# A nanobody against a maleylpyruvate isomerase N-terminal domain-containing protein

The target is a maleylpyruvate isomerase N-terminal domain-containing protein from Micrococcales.

Target sequence: MTEHASQLCRQAQARLMHRVVQLTDKDIRSPSLLPDWTVGHVLTHLARNADAHSRRLSGALHGRDVPKYESGQEQRRNEIQEGSTRSAREIIADLNVSMSHLEEIFTQCTSSRVA

Starting nanobody, numbered sequentially along the chain: QVQLQESGGGLVQAGGSLRLSCTYSGQSISRLTMGWFRQAPGKERETVATIDPGGLFTQYADAVKGRFTISRDNAKDTVYLEMNSLKPEDTAVYYCASGDVRYSTKGFDNWGQGTQVTVSS

Co-folded model of the target and the binder:
């Protein structure tokens, strides 16, 4: 079950990255389906979400209860807004690394029996 | 002491090759954009090459395209610059630098001390 879930996550991340790696600066600035957010906002948010999950999973591996978000909602909003102004290459590289790091930790959880 | 440490510089004849290495002691480079920069006497520091944390994107100065190759080995926390077909105008102090891709508006904020590359004619 857990190994199957890890493989499905890896496949979904690969499909996402396959689609996003081709995005241009123009694409990143385009409106998303979310009001007032560009594609750049959405991708930045996904990267920060992956980081948050990585912190929680890493903490669980070491027996610590890590807060889901270390900063307040205003700080989170500012990080997303600031991150959305980066180039497509920067946003895509950020997302790729954040998702890869989460996948690696998730694999460690499925191997170590630490829940 | 967390620091970037360059090595591999030296004196080489025009047309020769060198490989520079840069290791980040005490820190992982897996989330960092890495770059090589150079500064010749009396000139401003310039970008030579950069490489994203996952290696998806590399960038080269026009003057070095086709001759230099940047690469990274995250397991060793090391970035490399393979320099081929060296010219006297490549003579400079070469610096390794890092920046967190999440905060790219801050640019490259951690720098090595540099290694001298001298290309004789």
């Amino acid at each position: 079950m857990t190994e199957h879930a890890s493989q499905l996550c890896r496949q979904a991340q690969a499909r996402l990255m396959h689609r996003v790696v081709q995005l241009t600066d123009k694409d990143i600035r385009s409106p998303s389906l979310l009001p007032d957010w560009t594609v750049g906002h959405v991708l930045t948010h996904l990267a920060r979400n992956a980081d948050a999950h990585s912190r929680r999973l890493s903490g669980a591996l070491h027996g610590r209860d890590v807060p889901k978000y270390e900063s307040g909602q205003e700080q989170r909003r500012n990080e997303i807004q600031e991150g959305s102004t980066r180039s497509a290459r920067e946003i895509i590289a950020d997302l790729n690394v954040s998702m890869s790091h989460l996948e690696e930790i998730f694999t460690q959880c499925t191997s170590s029996r630490v829940a | 002491q967390v620091q970037l440490q360059e090595s591999g510089g030296g004196l080489v004849q025009a047309g020769g090759s060198l490989r520079l290495s840069c290791t980040y002691s005490g820190q992982s480079i897996s989330r960092l954009t890495m770059g090589w920069f150079r500064q010749a006497p009396g000139k401003e520091r310039e970008t030579v090459a950069t490489i994203d944390p996952g290696g998806l994107f590399t960038q080269y100065a026009d003057a070095v395209k086709g001759r230099f190759t940047i690469s990274r080995d995250n397991a060793k926390d090391t970035v490399y610059l393979e320099m081929n077909s060296l010219k006297p105008e490549d003579t400079a102090v070469y610096y390794c630098a890092s920046g967190d891709v999440r905060y790219s508006t801050k640019g490259f904020d951690n720098w090595g001390q540099g290694t001298q590359v001298t290309v004789s004619s």

All structures and effects described here come from computation, and none has been measured in an experiment.

## F57M

The first variant replaces Phe57 in the binder's CDR2 with methionine, and the predicted effect is strongly negative. Phe57 lies against Val21, Arg89 and Ile92 on the target's helices, whereas the methionine variant has no reliable binding pose. Methionine is also hydrophobic, but its narrow, flexible chain probably cannot replace a broad ring. The starting sequence remains the working design.

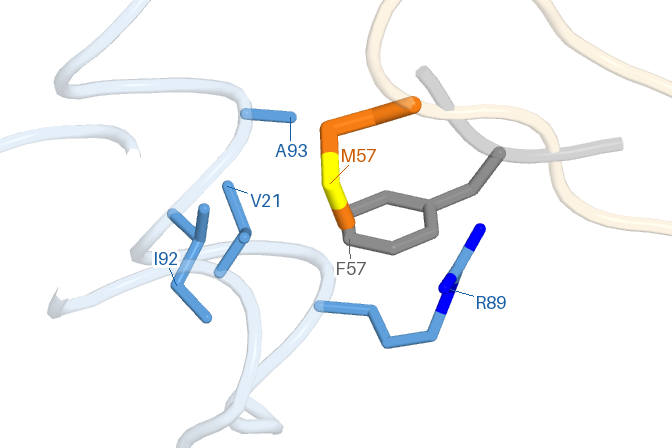
F57M near target Val21, Arg89, Ile92 and Ala93, with the old side chain in gray, the new one in orange and target residues in blue. These views use one predicted model apiece and draw its polar contacts as dashes; some don't hold up in repeat predictions, and the text doesn't count them.

## S30I/S104A

Changing Ser30 in CDR1 to isoleucine and Ser104 in CDR3 to alanine has a positive predicted effect. Residue 30 only grazes target Val97, before and after. Ser104 hydrogen-bonds to target Glu90, while alanine gives up that bond and rests against Arg86 in a target loop. The hydrogen bond is evidently dispensable, though neither change can be credited separately. Both enter the working design.

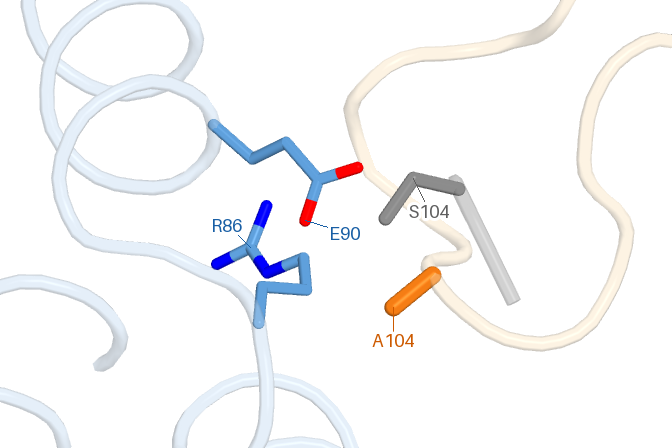
S104A beside target Arg86 and Glu90.

## G55V

For valine in place of Gly55 in CDR2, the predicted effect is negative. Neither residue makes a lasting contact with the target. Elsewhere, binder Asp52 gains a salt bridge to target Arg89, and binder Gln59 settles against the same arginine, so the contacts do not explain the loss. Glycine may permit a loop shape that valine strains, and it is retained.

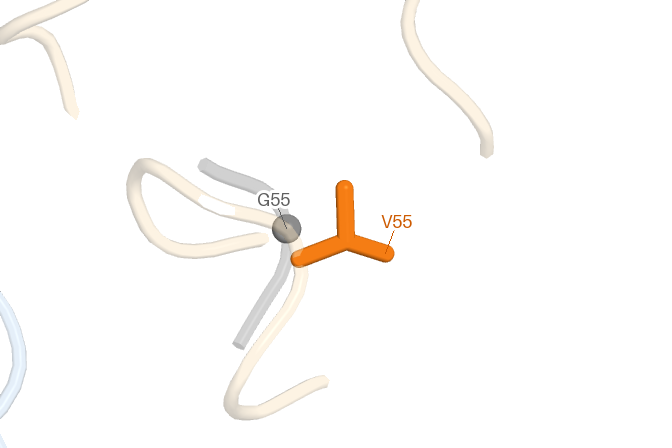
G55V, with no target residue near enough to be drawn.

## A104D

Aspartate at binder position 104 has a strongly negative predicted effect. Alanine sits against target Arg86, but with aspartate the complex cannot be modelled with confidence. Although an acid might pair with that arginine, it would also lie near target Glu90 and Glu82, where repulsion and the cost of shedding water could outweigh any attraction. Ala104 stays.

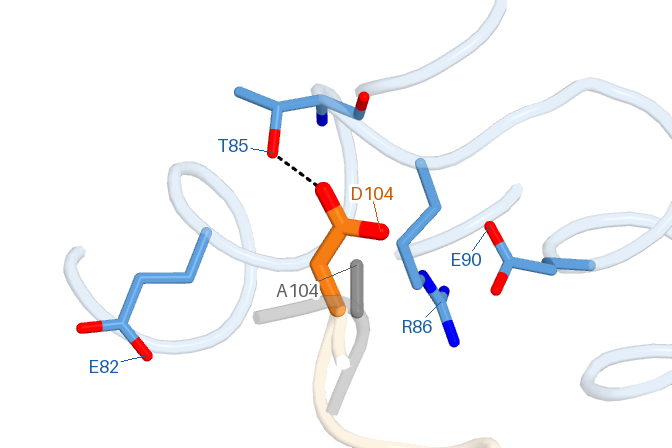
A104D with target Glu82, Thr85, Arg86 and Glu90.

## L56V

This variant shortens Leu56 in CDR2 to valine, with a strongly negative predicted effect. Leucine reaches target Val21 and Asn96, and no dependable pose emerges without it. Valine is shorter and branches next to the backbone, so it probably cannot fill the same space. The working design keeps leucine.

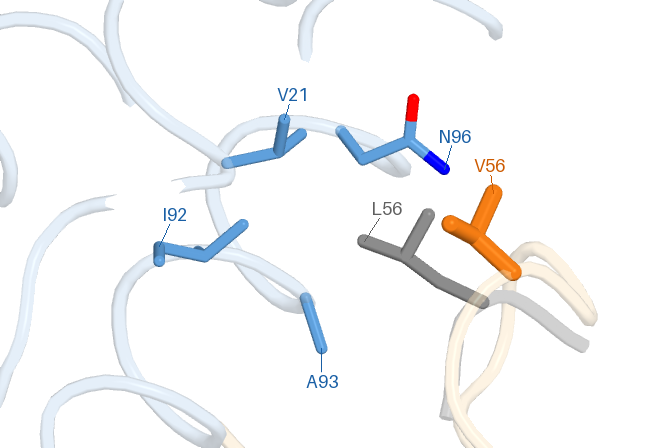
L56V among target Val21, Ile92, Ala93 and Asn96.

## D52Q

When Asp52 in CDR2 becomes glutamine, the predicted effect is positive. Both side chains lie against target Ala93, so the contacts alone do not account for the gain. One plausible reading is that a neutral amide is easier to bury than a carboxylate, especially near target Glu90, while remaining able to form hydrogen bonds. Gln52 joins the working design.

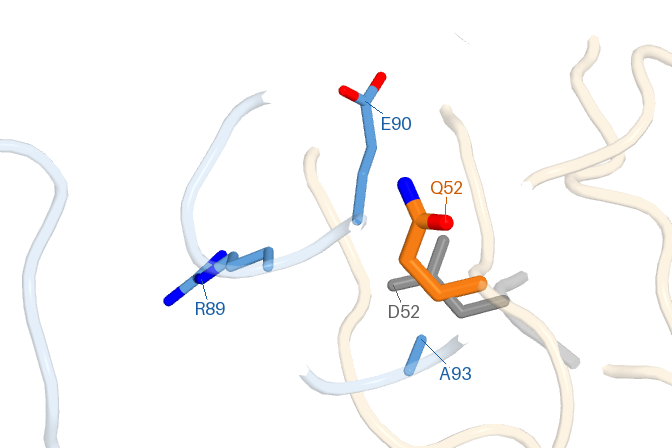
D52Q near target Arg89, Glu90 and Ala93.

## R102T

The predicted effect of exchanging Arg102 in CDR3 for threonine is strongly negative. Arg102 leans against target Arg48, and the threonine variant finds no convincing placement. Despite their like charges, arginines can associate through their flat guanidinium groups, and the nearby target Asp51 and Asp94 may offset the repulsion. Threonine offers neither the reach nor the charge, and it is not adopted.

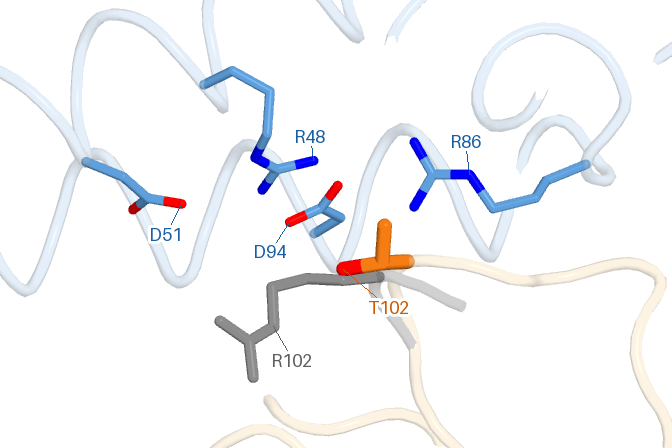
R102T overlaid on the earlier design's pose, with target Arg48, Asp51, Arg86 and Asp94.

## R31W/R102K

Here Arg31 in CDR1 becomes tryptophan and Arg102 becomes lysine, and the predicted effect is strongly negative. Although close to the like charge of target Arg48, Arg31 forms a salt bridge with Asp51, hydrogen-bonds to Ser98 and lies along Val97. Tryptophan cannot make that salt bridge, and lysine keeps the charge at 102 but lacks the flat group that meets Arg48. The pose becomes uncertain, and either change could be responsible. Both arginines remain.

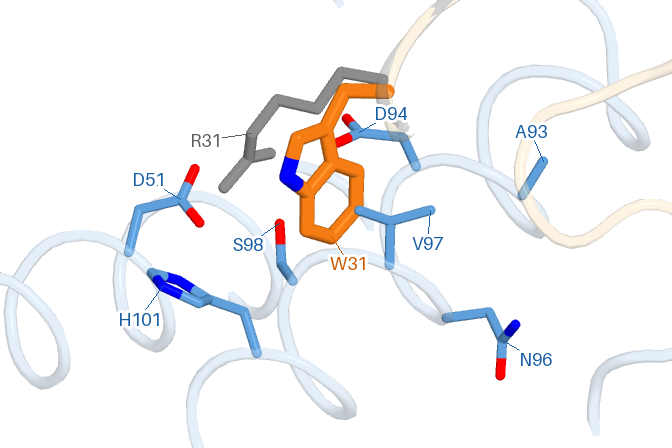
R31W superimposed on the earlier design's pose, with target Asp51, Ala93, Asp94, Asn96, Val97, Ser98 and His101.

## Q52L/R102L

Placing leucine at both binder positions 52 and 102 gives a strongly negative predicted effect. Gln52 meets target Ala93 and Arg102 meets target Arg48, but the double variant has no trustworthy pose. Both sites border charged residues, which leucine cannot satisfy. Since replacing Arg102 alone was already damaging, this says little about leucine at 52. Neither change is kept.

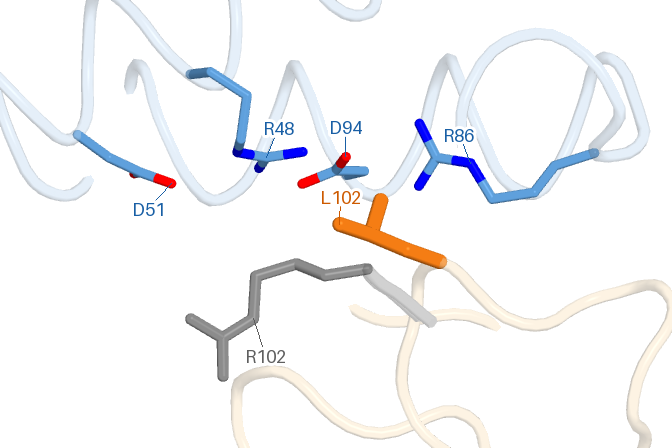
R102L laid onto the earlier design's pose, with target Arg48, Asp51, Arg86 and Asp94.

## L56Y/F57D

With tyrosine at 56 and aspartate at 57 in CDR2, the predicted effect is strongly negative. In the working design, Leu56 contacts target Ile92 and Asn96, and Phe57 contacts Arg89 and Ile92. The variant cannot be positioned reliably. Tyrosine may crowd the site, and aspartate brings a charge to a largely nonpolar patch, but their contributions cannot be separated. The original pair stays.

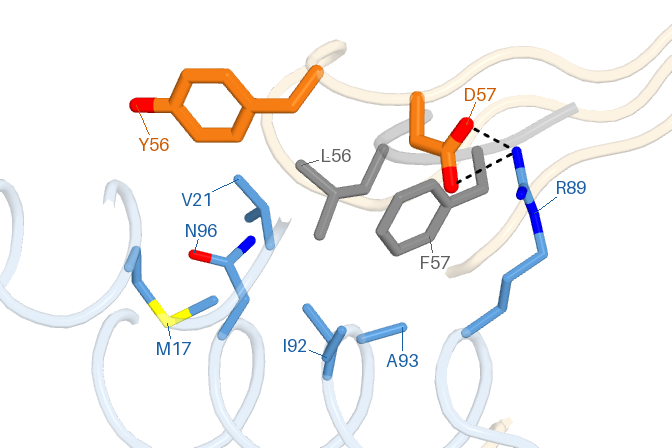
L56Y/F57D with target Met17, Val21, Arg89, Ile92, Ala93 and Asn96.

## L56I

Swapping binder Leu56 for its isomer isoleucine has a strongly negative predicted effect. Leucine sits firmly on target Ile92 and Asn96, whereas isoleucine only brushes Val21, Ile92 and Ala93. The two have the same size and similar hydrophobicity, which points to shape: like valine, isoleucine branches close to the backbone. Leu56 is retained.

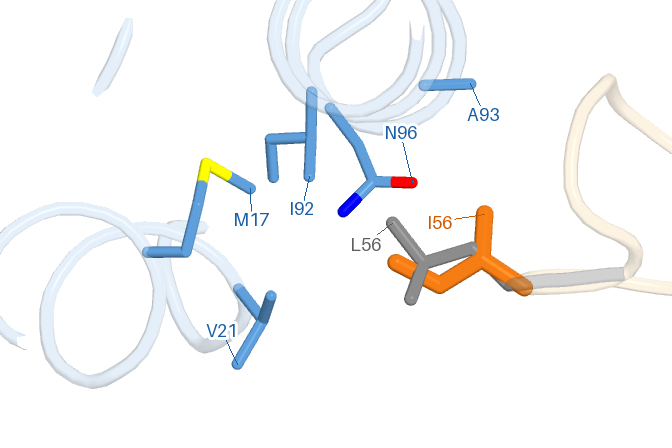
L56I facing target Met17, Val21, Ile92, Ala93 and Asn96.

## L56H

Histidine is next at binder position 56, and its predicted effect is strongly negative. Leucine's fit against target Ile92 and Asn96 gives way to a complex with no well-defined pose. Histidine branches at the same atom as leucine, but its flat, polar ring is probably a poor match for this mostly nonpolar surface. The working design is unchanged.

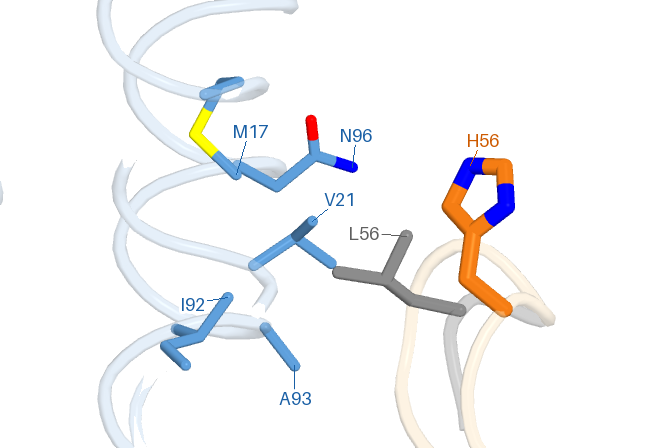
L56H overlaid on the earlier design's pose, with target Met17, Val21, Ile92, Ala93 and Asn96.

## A104L

Enlarging binder Ala104 to leucine produces a strongly negative predicted effect. In the working design, alanine touches both Arg86 and Glu90 of the target. Leucine keeps only the Glu90 contact, while the neighboring binder Thr105 comes to rest on target Thr85. Together with the aspartate result, this suggests that larger side chains disturb the seating of CDR3. Alanine stays.

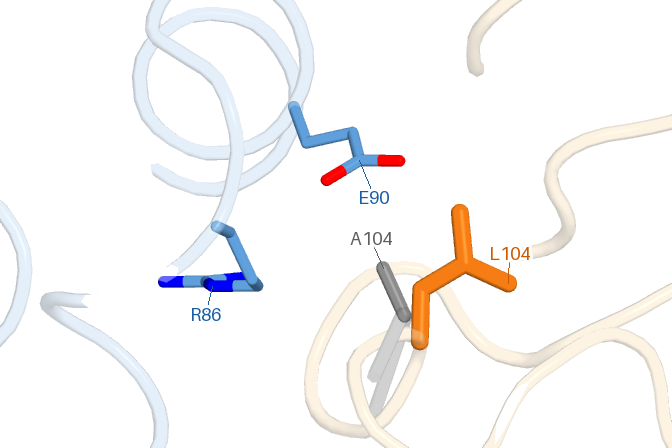
A104L beside target Arg86 and Glu90.

## Q52K

For lysine in place of binder Gln52, the predicted effect is strongly negative. Glutamine rests on target Ala93, but lysine leaves the binding geometry unresolved. Target Glu90 is a possible partner, yet Arg89 is also close. As glutamine outperforms both aspartate and lysine, the site appears to prefer an uncharged side chain, and Gln52 is kept.

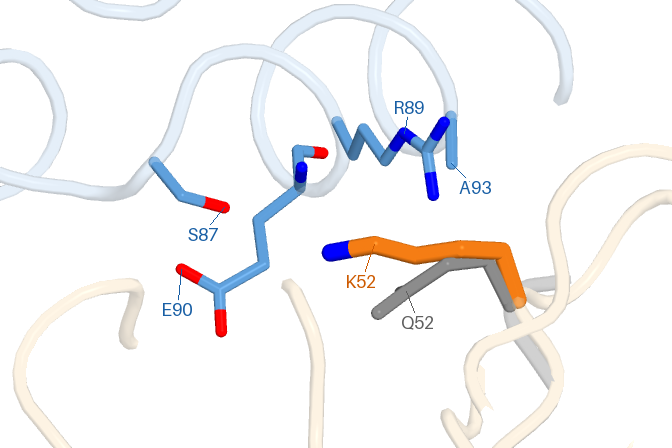
Q52K superimposed on the earlier design's pose, with target Ser87, Arg89, Glu90 and Ala93.

## G99K

Replacing Gly99 in CDR3 with lysine has a positive predicted effect. Glycine makes no persistent contact, whereas lysine forms a salt bridge with target Glu90. Binder Ala104 loses its contacts with Arg86 and Glu90, a cost that the new charge pair seems to outweigh. The contrast with Q52K suggests that a positive charge near Glu90 helps only when suitably placed. Lys99 is carried into the working design.

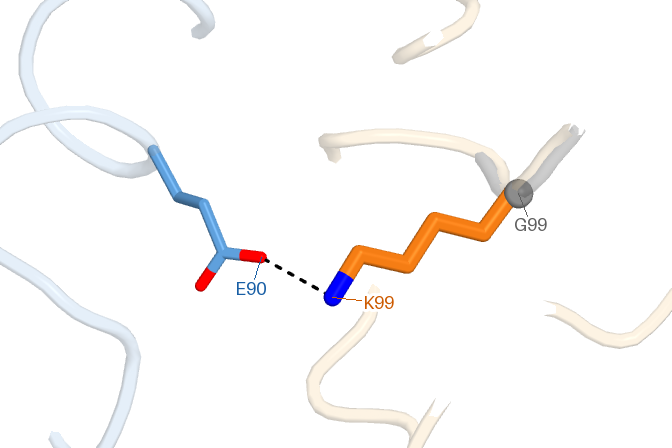
G99K with target Glu90.

## F57I

Isoleucine at binder position 57 has a strongly negative predicted effect. Phenylalanine spans target Val21, Arg89 and Ile92, but isoleucine holds only Arg89. The loss spreads along CDR2, as Pro53 leaves target Val97 and Leu56 leaves Ile92 and Asn96. The ring therefore seems to help seat the whole loop, which would also explain the methionine result. Phe57 remains.

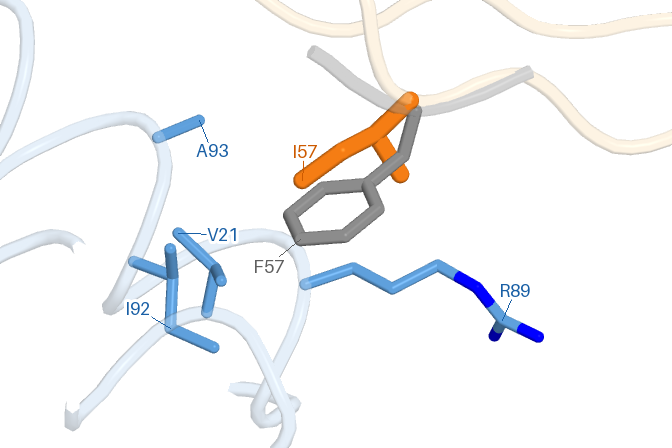
F57I near target Val21, Arg89, Ile92 and Ala93.

## L56I/V101L

This variant combines isoleucine at 56 with leucine for Val101 in CDR3, and the predicted effect is strongly negative. Ile56 keeps target Ala93 and Asn96 but loses Ile92. Leu101 preserves valine's backbone hydrogen bond to target Arg86 and its packing against Glu90 and Asp94, and adds Ala93. L56I was damaging by itself earlier and may explain the result, leaving the worth of V101L unknown. Neither is adopted.

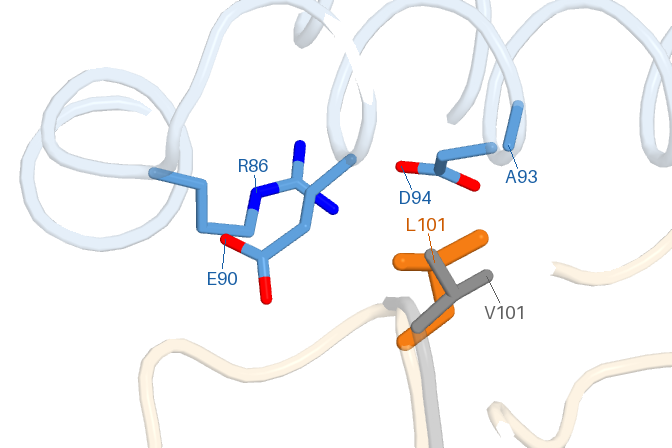
V101L with target Arg86, Glu90, Ala93 and Asp94.

## Y103I

When Tyr103 in CDR3 becomes isoleucine, the predicted effect is essentially neutral. Each makes only glancing contact with target Arg86, so the aromatic ring appears to contribute little to the interface. With no clear gain, the working design keeps tyrosine.

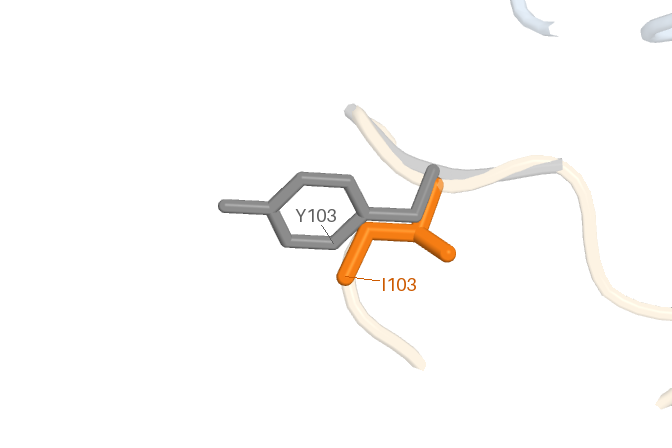
Y103I, with no target residue close enough to be shown.

## R31V/L56I

Pairing valine at binder position 31 with isoleucine at 56 gives a strongly negative predicted effect. Val31 merely skims target Val97, without arginine's salt bridge to Asp51 or its hydrogen bond to Ser98. Ile56 again loses target Ile92. Both losses are plausible causes, and the share due to R31V is not isolated. The working design stands.

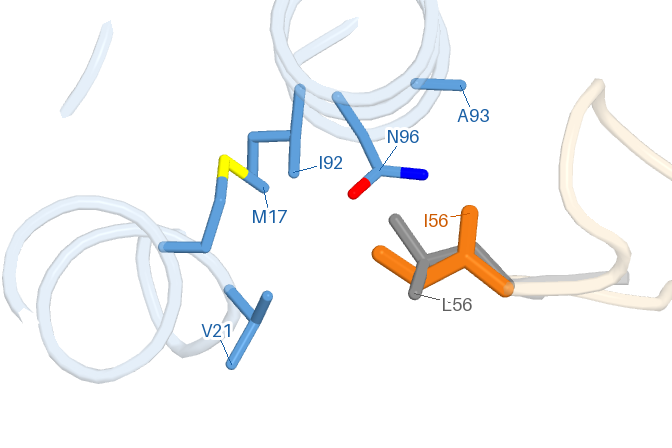
L56I among target Met17, Val21, Ile92, Ala93 and Asn96.

## The final design and what the target wants

The best design overall carries S30I/D52Q/G99K/S104A. Its predicted improvement over the start is large, and its interface is modelled with confidence.

Final sequence: QVQLQESGGGLVQAGGSLRLSCTYSGQSIIRLTMGWFRQAPGKERETVATIQPGGLFTQYADAVKGRFTISRDNAKDTVYLEMNSLKPEDTAVYYCASKDVRYATKGFDNWGQGTQVTVSS

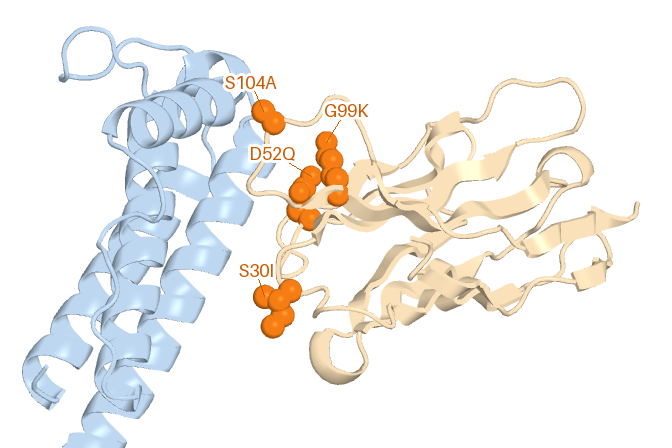
The whole final complex, with the target in pale blue, the binder in pale orange and the side chains that differ from the start as orange spheres.

The predictions favor a precisely shaped hydrophobic CDR2. Binder Phe57 covers target Val21, Arg89 and Ile92, Leu56 fits against Ile92, Ala93 and Asn96, and Pro53 lies on Ala93 and Val97. Every replacement tried at 56 or 57 fares much worse, even the conservative ones. Nearby, the predictions prefer neutral glutamine at 52 and glycine at 55.

Around this patch, they favor long, positively charged side chains on the binder: Lys99 paired with target Glu90, Arg102 against Arg48, and Arg31 engaging Asp51 and Ser98. The case for Arg31 rests mainly on its contacts, since it was never changed alone. Binder Val101 adds a backbone hydrogen bond to target Arg86 and packs against Glu90 and Asp94. Position 104 does best when small, while the peripheral positions 30 and 103 appear more tolerant.

The changes to avoid, according to the predictions, are altering leucine's shape at 56, removing the ring at 57, placing a charge at 52, shortening Arg102 and adding bulk or an acid at 104.